Biochemist: The target is UPF0235 protein CH333_01130.

Target sequence: MRITVRVIPRARKRDIKKQPDGSYKIKVLSPPIDGRANSEVIDVIAKEYGVKRSKVKIISGEKRREKVVEIQVR

Starting minibinder: HNNLSRKELERERARVEIEIYDLANEFDDLFPYDFKIEDYLVDKAFDLTFEAHSIIKNDGPDKELLDVIRRMEAHAEEVKRVIAEKKAEAAQ

Predicted structure:
């Protein structure tokens, strides 16, 4: 399955909320550099969907705030 | 001496980045449903942050780094203005 996410980095706490347009707003603690925010986005989504981290892949927008994420659910 | 000047630029870059994202998170806390404005503010912060990081990672010239820092400072002021405007609207 695929979801669209928008990231806010350097937040005070992790959070994930569905937006009215069907995308997800994700808050991560990490700065937005060197893929650290991307790694934390994967962690947040894996926890939210109850899947292993290896089942979550960013397939578009690695260097952008708006990302498309593919999740392999059972 | 030159190292100290570059070091000061890198510290200022980090400081302004923290300020921008503190302001962006303040906007989200206050106006979590105005996601179009939030998208603009955070997208621009992302672009400036990656540009500054690229200059540092590639050992780019101090002049280019200073230019990005000035644009980051201008963006921080823009976020402050947007927050103030939204607060004034909410008070009416």

Structural biologist: Every structure and outcome here is computed, with nothing measured at the bench.

Biochemist: What does Asp28→Arg do in the binder's first helix?

Structural biologist: Predicted affinity falls sharply. Asp28 lies against the target's Ile8 and forms salt bridges with its Lys25 and Lys27. With arginine, no reliable binding mode emerges, probably because attraction to those lysines becomes repulsion.

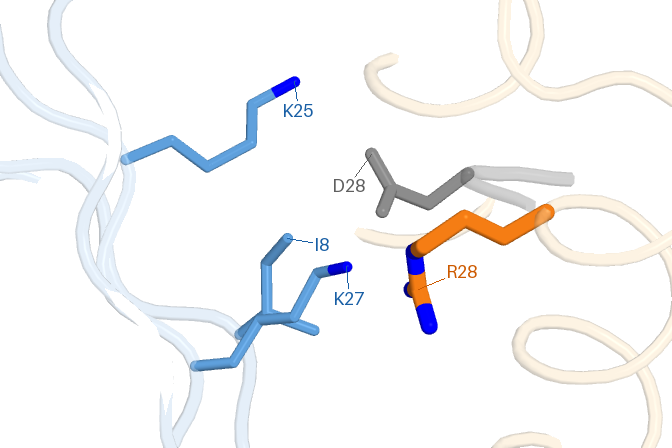
Asp28→Arg near target Ile8, Lys25 and Lys27, with the old side chain gray, the new one orange and target residues blue. The close-ups each come from a single predicted structure, whose polar contacts are dashed; the description keeps to bonds found in a majority of the models.

Biochemist: And Tyr21→Leu, in the same helix?

Structural biologist: It badly underperforms the starting design in silico. Tyrosine rests against target Pro9, Arg10 and Pro32, while the mutant cannot be placed with confidence. Leucine presumably lacks the broad, flat face that suits proline rings.

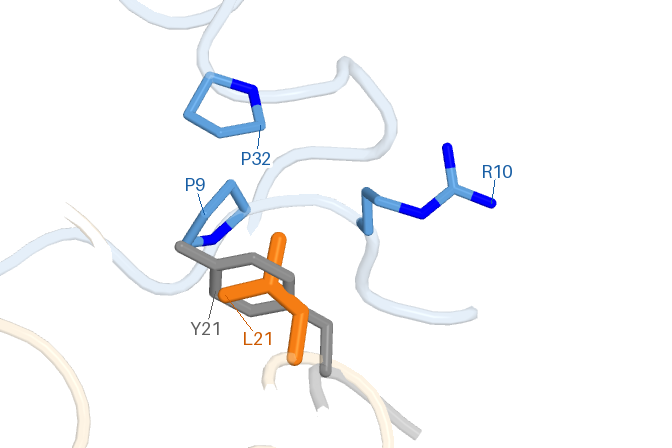
Tyr21→Leu with target Pro9, Arg10 and Pro32.

Biochemist: What about Phe46→Arg, in the second helix?

Structural biologist: Predicted affinity drops steeply. Phenylalanine nestles among target Pro9, Pro32 and Arg65, and arginine leaves the complex uncertain. A positive charge is probably unwelcome in this already basic neighborhood.

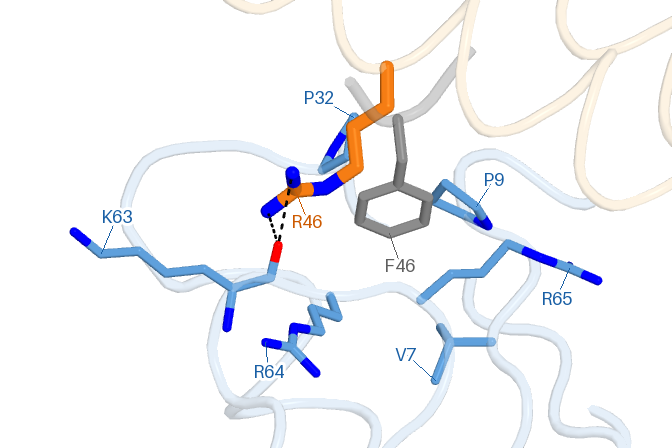
Phe46→Arg with target Pro9, Pro32, Arg64 and Arg65.

Biochemist: How does Asp43→Asn fare, one turn earlier?

Structural biologist: Predicted affinity rises, making this mutant the incumbent. Aspartate's salt bridge to target Arg65 gives way to a glancing contact, while binder Phe50 gains contact with target Ile33. That nonpolar contact may help, but the gain has no clear explanation.

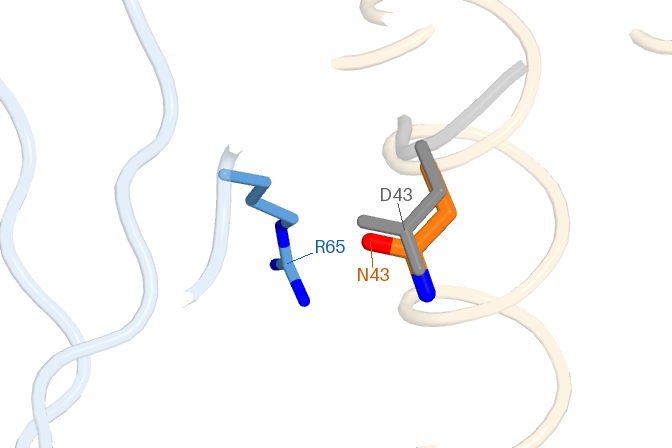
Asp43→Asn with target Arg65.

Biochemist: Back in the first helix, what comes of Asn25→His?

Structural biologist: It ties with the incumbent in silico and is not kept. Asparagine touches target Ala11 and hydrogen-bonds to the backbone of Pro9 and Arg10. Histidine bonds to the backbone of Pro9 and Ala11 instead, and also reaches Ile8 and Lys27. Losses elsewhere, including binder Glu38's salt bridge to target Arg65, may offset that.

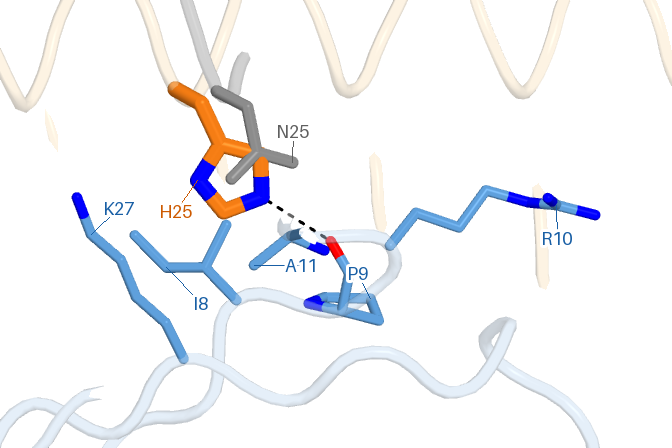
Asn25→His with target Ile8, Pro9, Arg10, Ala11 and Lys27.

Biochemist: And Pro32→Asp, in the binder's loop?

Structural biologist: The mutant underperforms in silico. A backbone hydrogen bond to target Lys25 is exchanged for a salt bridge to target Lys17, and binder Phe50 loses the target's Pro32 and Ile33. Proline's rigidity may help position the second helix.

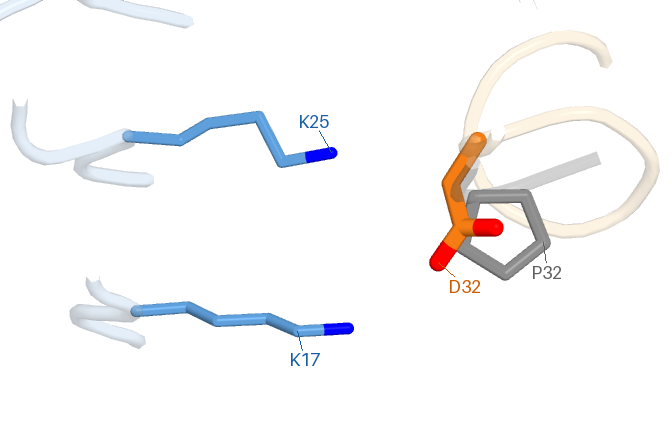
Binder Pro32→Asp with target Lys17 and Lys25.

Biochemist: What happens with Phe46→Asn?

Structural biologist: Predicted affinity holds roughly steady, and the incumbent stays. Phenylalanine sits against target Pro9, Pro32, Arg64 and Arg65, which asparagine only grazes. New contacts, such as binder Asp39 against target Arg65, might compensate; the ring itself seems dispensable.

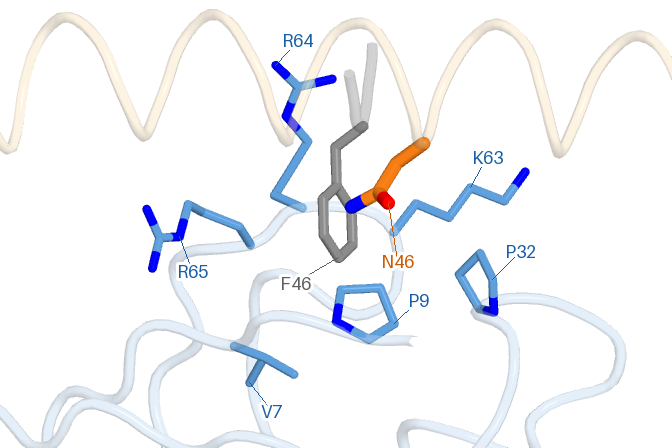
Phe46→Asn with target Pro9, Pro32, Arg64 and Arg65.

Biochemist: What about Asp29→Gly, in the first helix?

Structural biologist: There is little change in predicted affinity, so it is set aside. Glycine gives up the salt bridge to target Lys27 and makes no lasting contact. Perhaps binder Asp28, which pairs with the same lysine, is enough.

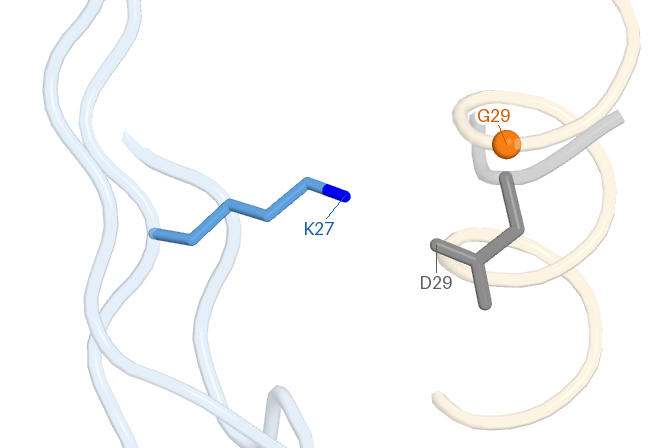
Asp29→Gly with target Lys27.

Biochemist: How about Asp39→Glu, in the second helix?

Structural biologist: Predicted affinity falls. Aspartate forms salt bridges with target Arg6 and Arg65, but glutamate merely brushes them. The charge is the same, so the extra methylene probably misplaces the carboxylate.

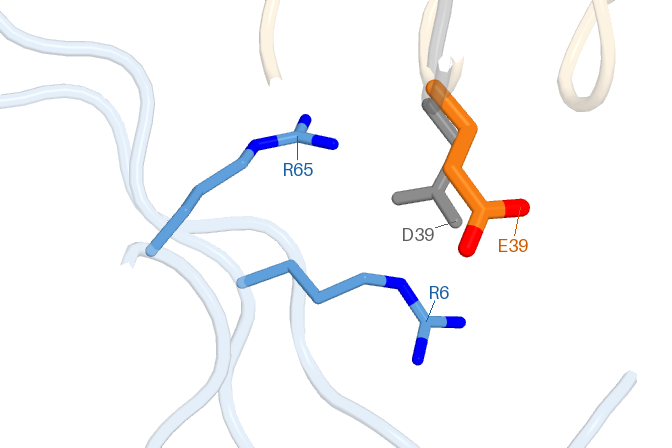
Asp39→Glu with target Arg6 and Arg65.

Biochemist: And Asp39→Ser?

Structural biologist: This also underperforms in silico. Serine loses those salt bridges and only skims target Arg65. As with glutamate, binder Glu38's bridge to target Lys25 disappears too. The site appears to need both aspartate's charge and its length.

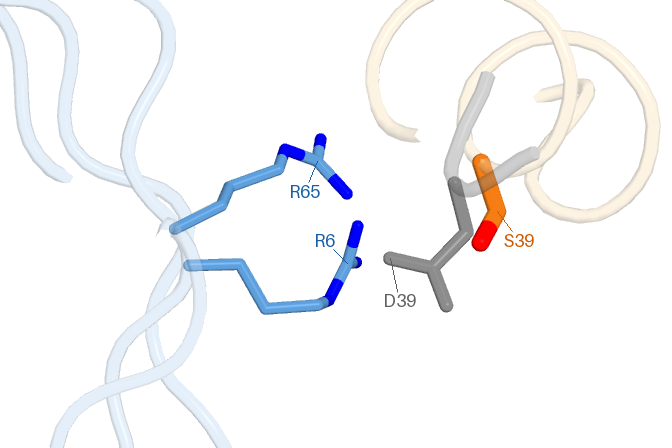
Asp39→Ser with target Arg6 and Arg65.

Biochemist: What does Val42→Phe do, a turn further along?

Structural biologist: It lowers predicted affinity. Valine touches target Arg65, and phenylalanine adds target Ile8, but binder Glu38 loses its salt bridge to that arginine. The bulkier ring may disturb its neighbors.

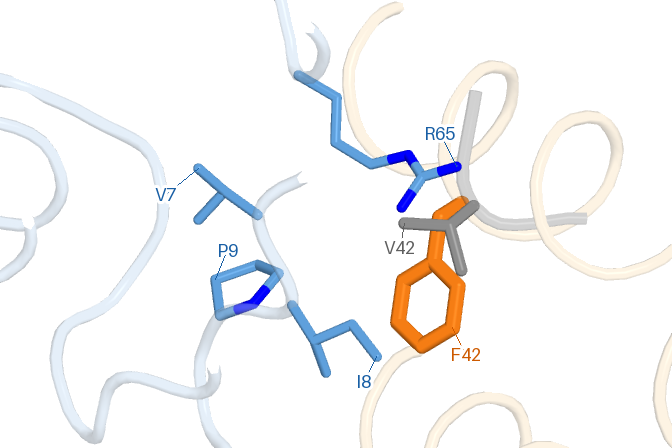
Val42→Phe with target Ile8 and Arg65.

Biochemist: And Ile18→Asp, in the first helix?

Structural biologist: The incumbent outperforms it in silico. Isoleucine hardly meets target Arg10, whereas aspartate gains a salt bridge and a hydrogen bond involving the backbone. However, binder Phe50 loses target Pro32, and binder His53 loses its hydrogen bond to target Asp34. Those losses may outweigh the new pairing.

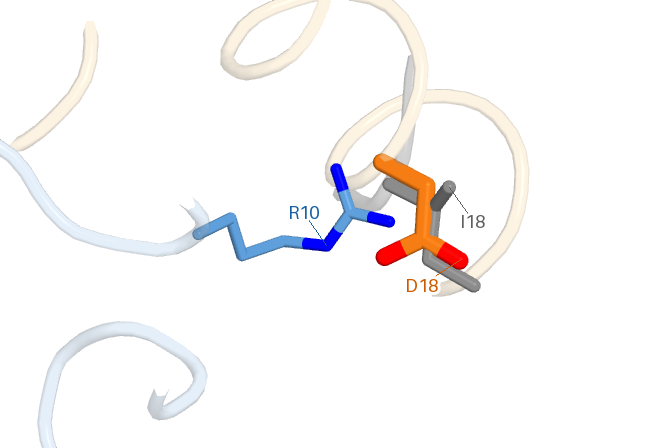
Ile18→Asp with target Arg10.

Biochemist: What about Thr49→Trp, in the second helix?

Structural biologist: Predicted affinity plunges. Threonine sits against the target's Pro32, and with tryptophan no dependable arrangement is found. There is probably too little room for an indole beside that loop.

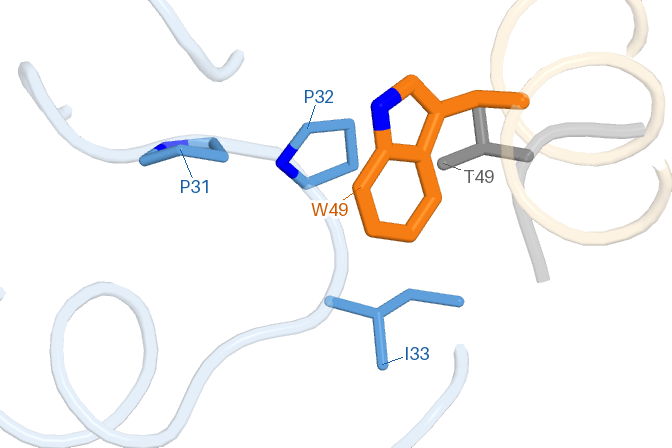
Thr49→Trp with target Pro31, Pro32 and Ile33.

Biochemist: How does Phe46→Val compare?

Structural biologist: It underperforms in silico. Valine keeps target Pro32 but loses Pro9, Arg64 and Arg65. Since asparagine is tolerated, smaller size alone cannot explain it; valine's branching next to the backbone may suit this helical site poorly.

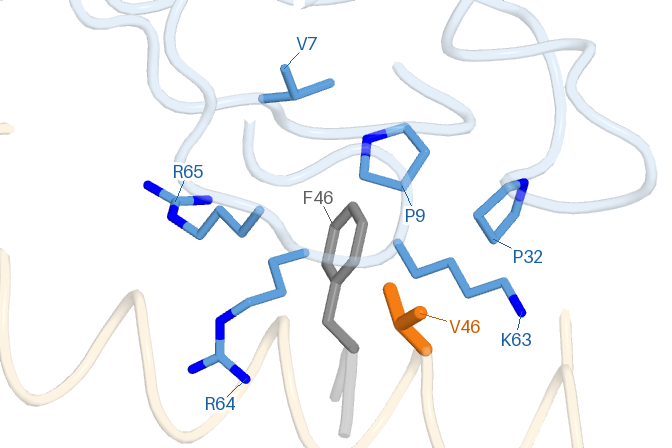
Phe46→Val with target Pro9, Pro32, Arg64 and Arg65.

Biochemist: And Phe46→Met?

Structural biologist: It outperforms the incumbent in silico and replaces it, carrying Asn43 along. Methionine keeps phenylalanine's contacts with target Pro9, Pro32, Arg64 and Arg65, and its flexible, uncharged chain may fit them more comfortably. Elsewhere, binder Glu17 settles against target Arg10, although binder Asn25 loses its hydrogen bond to the backbone of target Pro9.

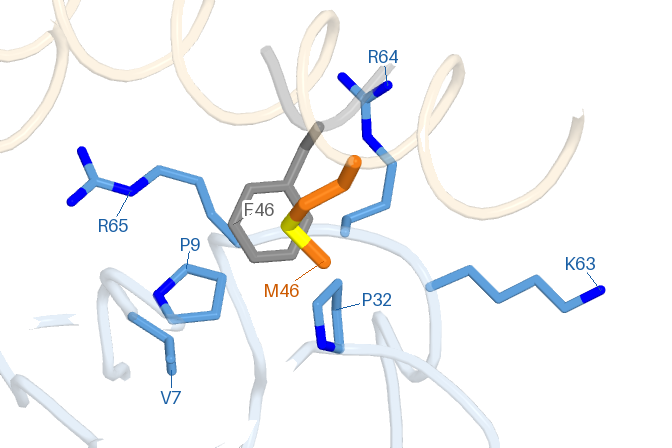
Phe46→Met with target Pro9, Pro32, Arg64 and Arg65.

Biochemist: What comes of Asp28→Tyr?

Structural biologist: Predicted affinity declines. Tyrosine lies against target Ile8, Lys25 and Lys27 but cannot form aspartate's salt bridges. Alongside the arginine mutant, this suggests that removing the negative charge is costly and reversing it costlier still.

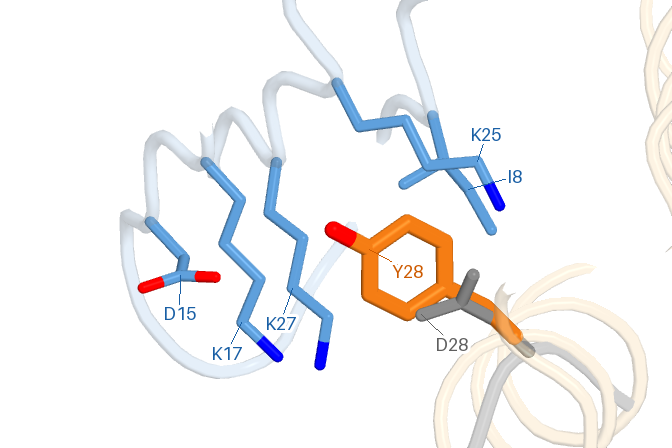
Asp28→Tyr with target Ile8, Lys25 and Lys27.

Biochemist: And Glu64→Ala, in the binder's third helix?

Structural biologist: Predicted affinity is essentially unchanged, and the edit is not kept. Neither side chain has a steady contact with the target, which probably explains the indifference.

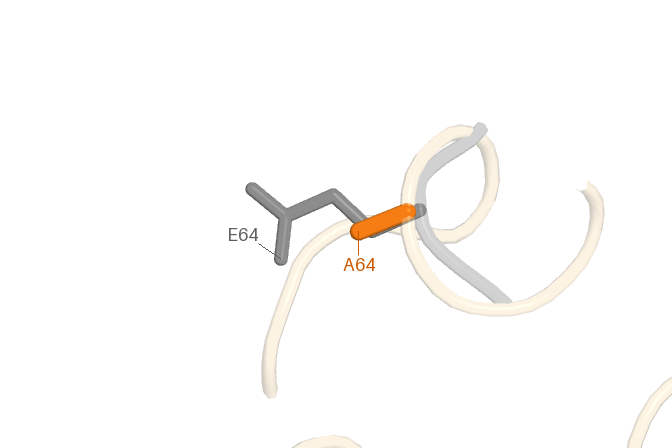
Glu64→Ala, with no target residue near enough to be drawn.

Biochemist: What does Asn25→His do now that Met46 is in place?

Structural biologist: Predicted affinity rises, and this becomes the incumbent. Here asparagine only rests against target Ala11. Histidine adds contact with target Ile8 and Lys27 and hydrogen-bonds to the backbone of Pro9 and Ala11, while binder Val42 gains target Ile8. Earlier, histidine replaced existing hydrogen bonds; now it supplies missing ones, which may explain the different outcome.

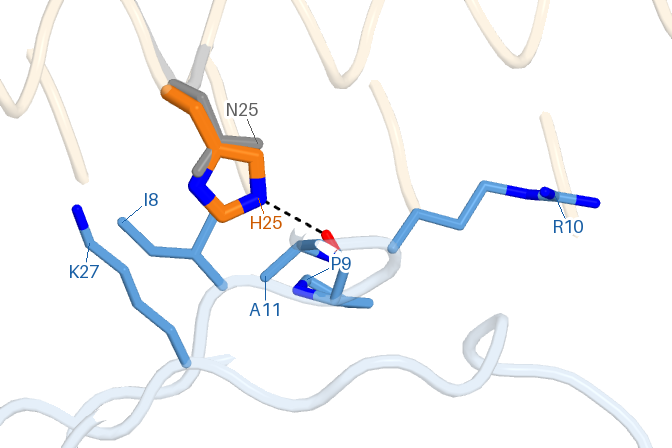
Asn25→His in the Met46 background, with target Ile8, Pro9, Ala11 and Lys27.

Biochemist: And Ala24→Lys, next door?

Structural biologist: That mutant underperforms in silico. Both side chains make only marginal contact with target Ile8, so the contacts don't account for it. Extra positive charge near a basic surface is one possibility.

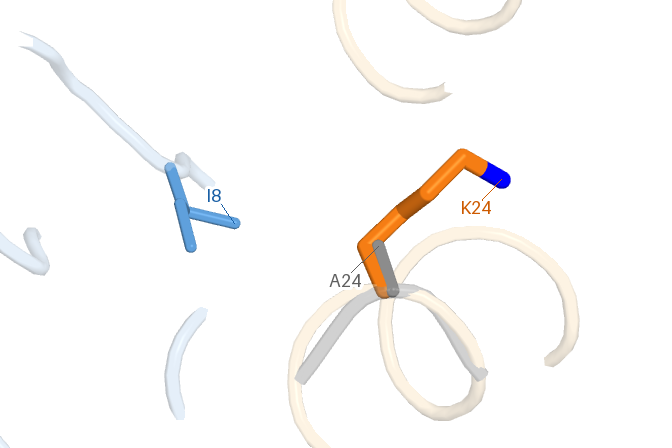
Ala24→Lys with target Ile8.

Biochemist: Which design comes out best overall?

Structural biologist: The one carrying Asn25→His + Asp43→Asn + Phe46→Met. It far outperforms the start in silico, and its interface is predicted with confidence.

Final sequence: HNNLSRKELERERARVEIEIYDLAHEFDDLFPYDFKIEDYLVNKAMDLTFEAHSIIKNDGPDKELLDVIRRMEAHAEEVKRVIAEKKAEAAQ

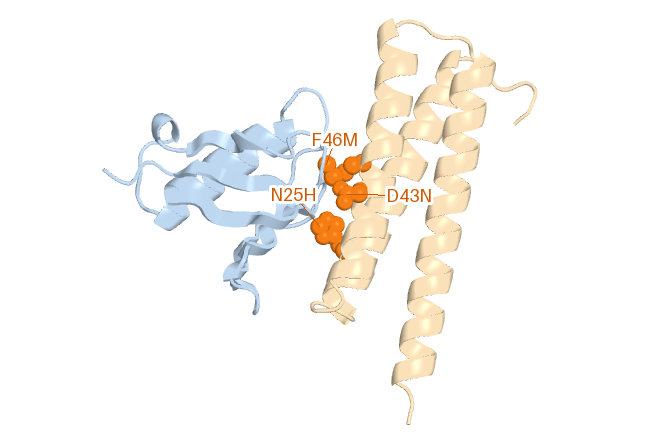
The final complex, with the target pale blue, the binder pale orange and side chains that differ from the start as orange spheres.

Biochemist: So what does this target want from a binder?

Structural biologist: The predictions favor precisely placed acids facing its basic residues: Asp28 for target Lys25 and Lys27, and Asp39 for target Arg6 and Arg65. Not every salt bridge matters, since binder Asp29 is dispensable and neutral asparagine is preferred at position 43.

Around the target's Pro9 and Pro32, they favor aromatic Tyr21, flexible Met46 and compact Thr49. With Met46 present, histidine at binder position 25 is preferred, bonding to the target's loop backbone. The binder's own Pro32, Ile18 and Val42 are best kept over the replacements tried.

They disfavor positive charge at binder positions 24, 28 and 46, large rings at 42 and 49, valine at 46, and new salt bridges that come at the expense of existing contacts.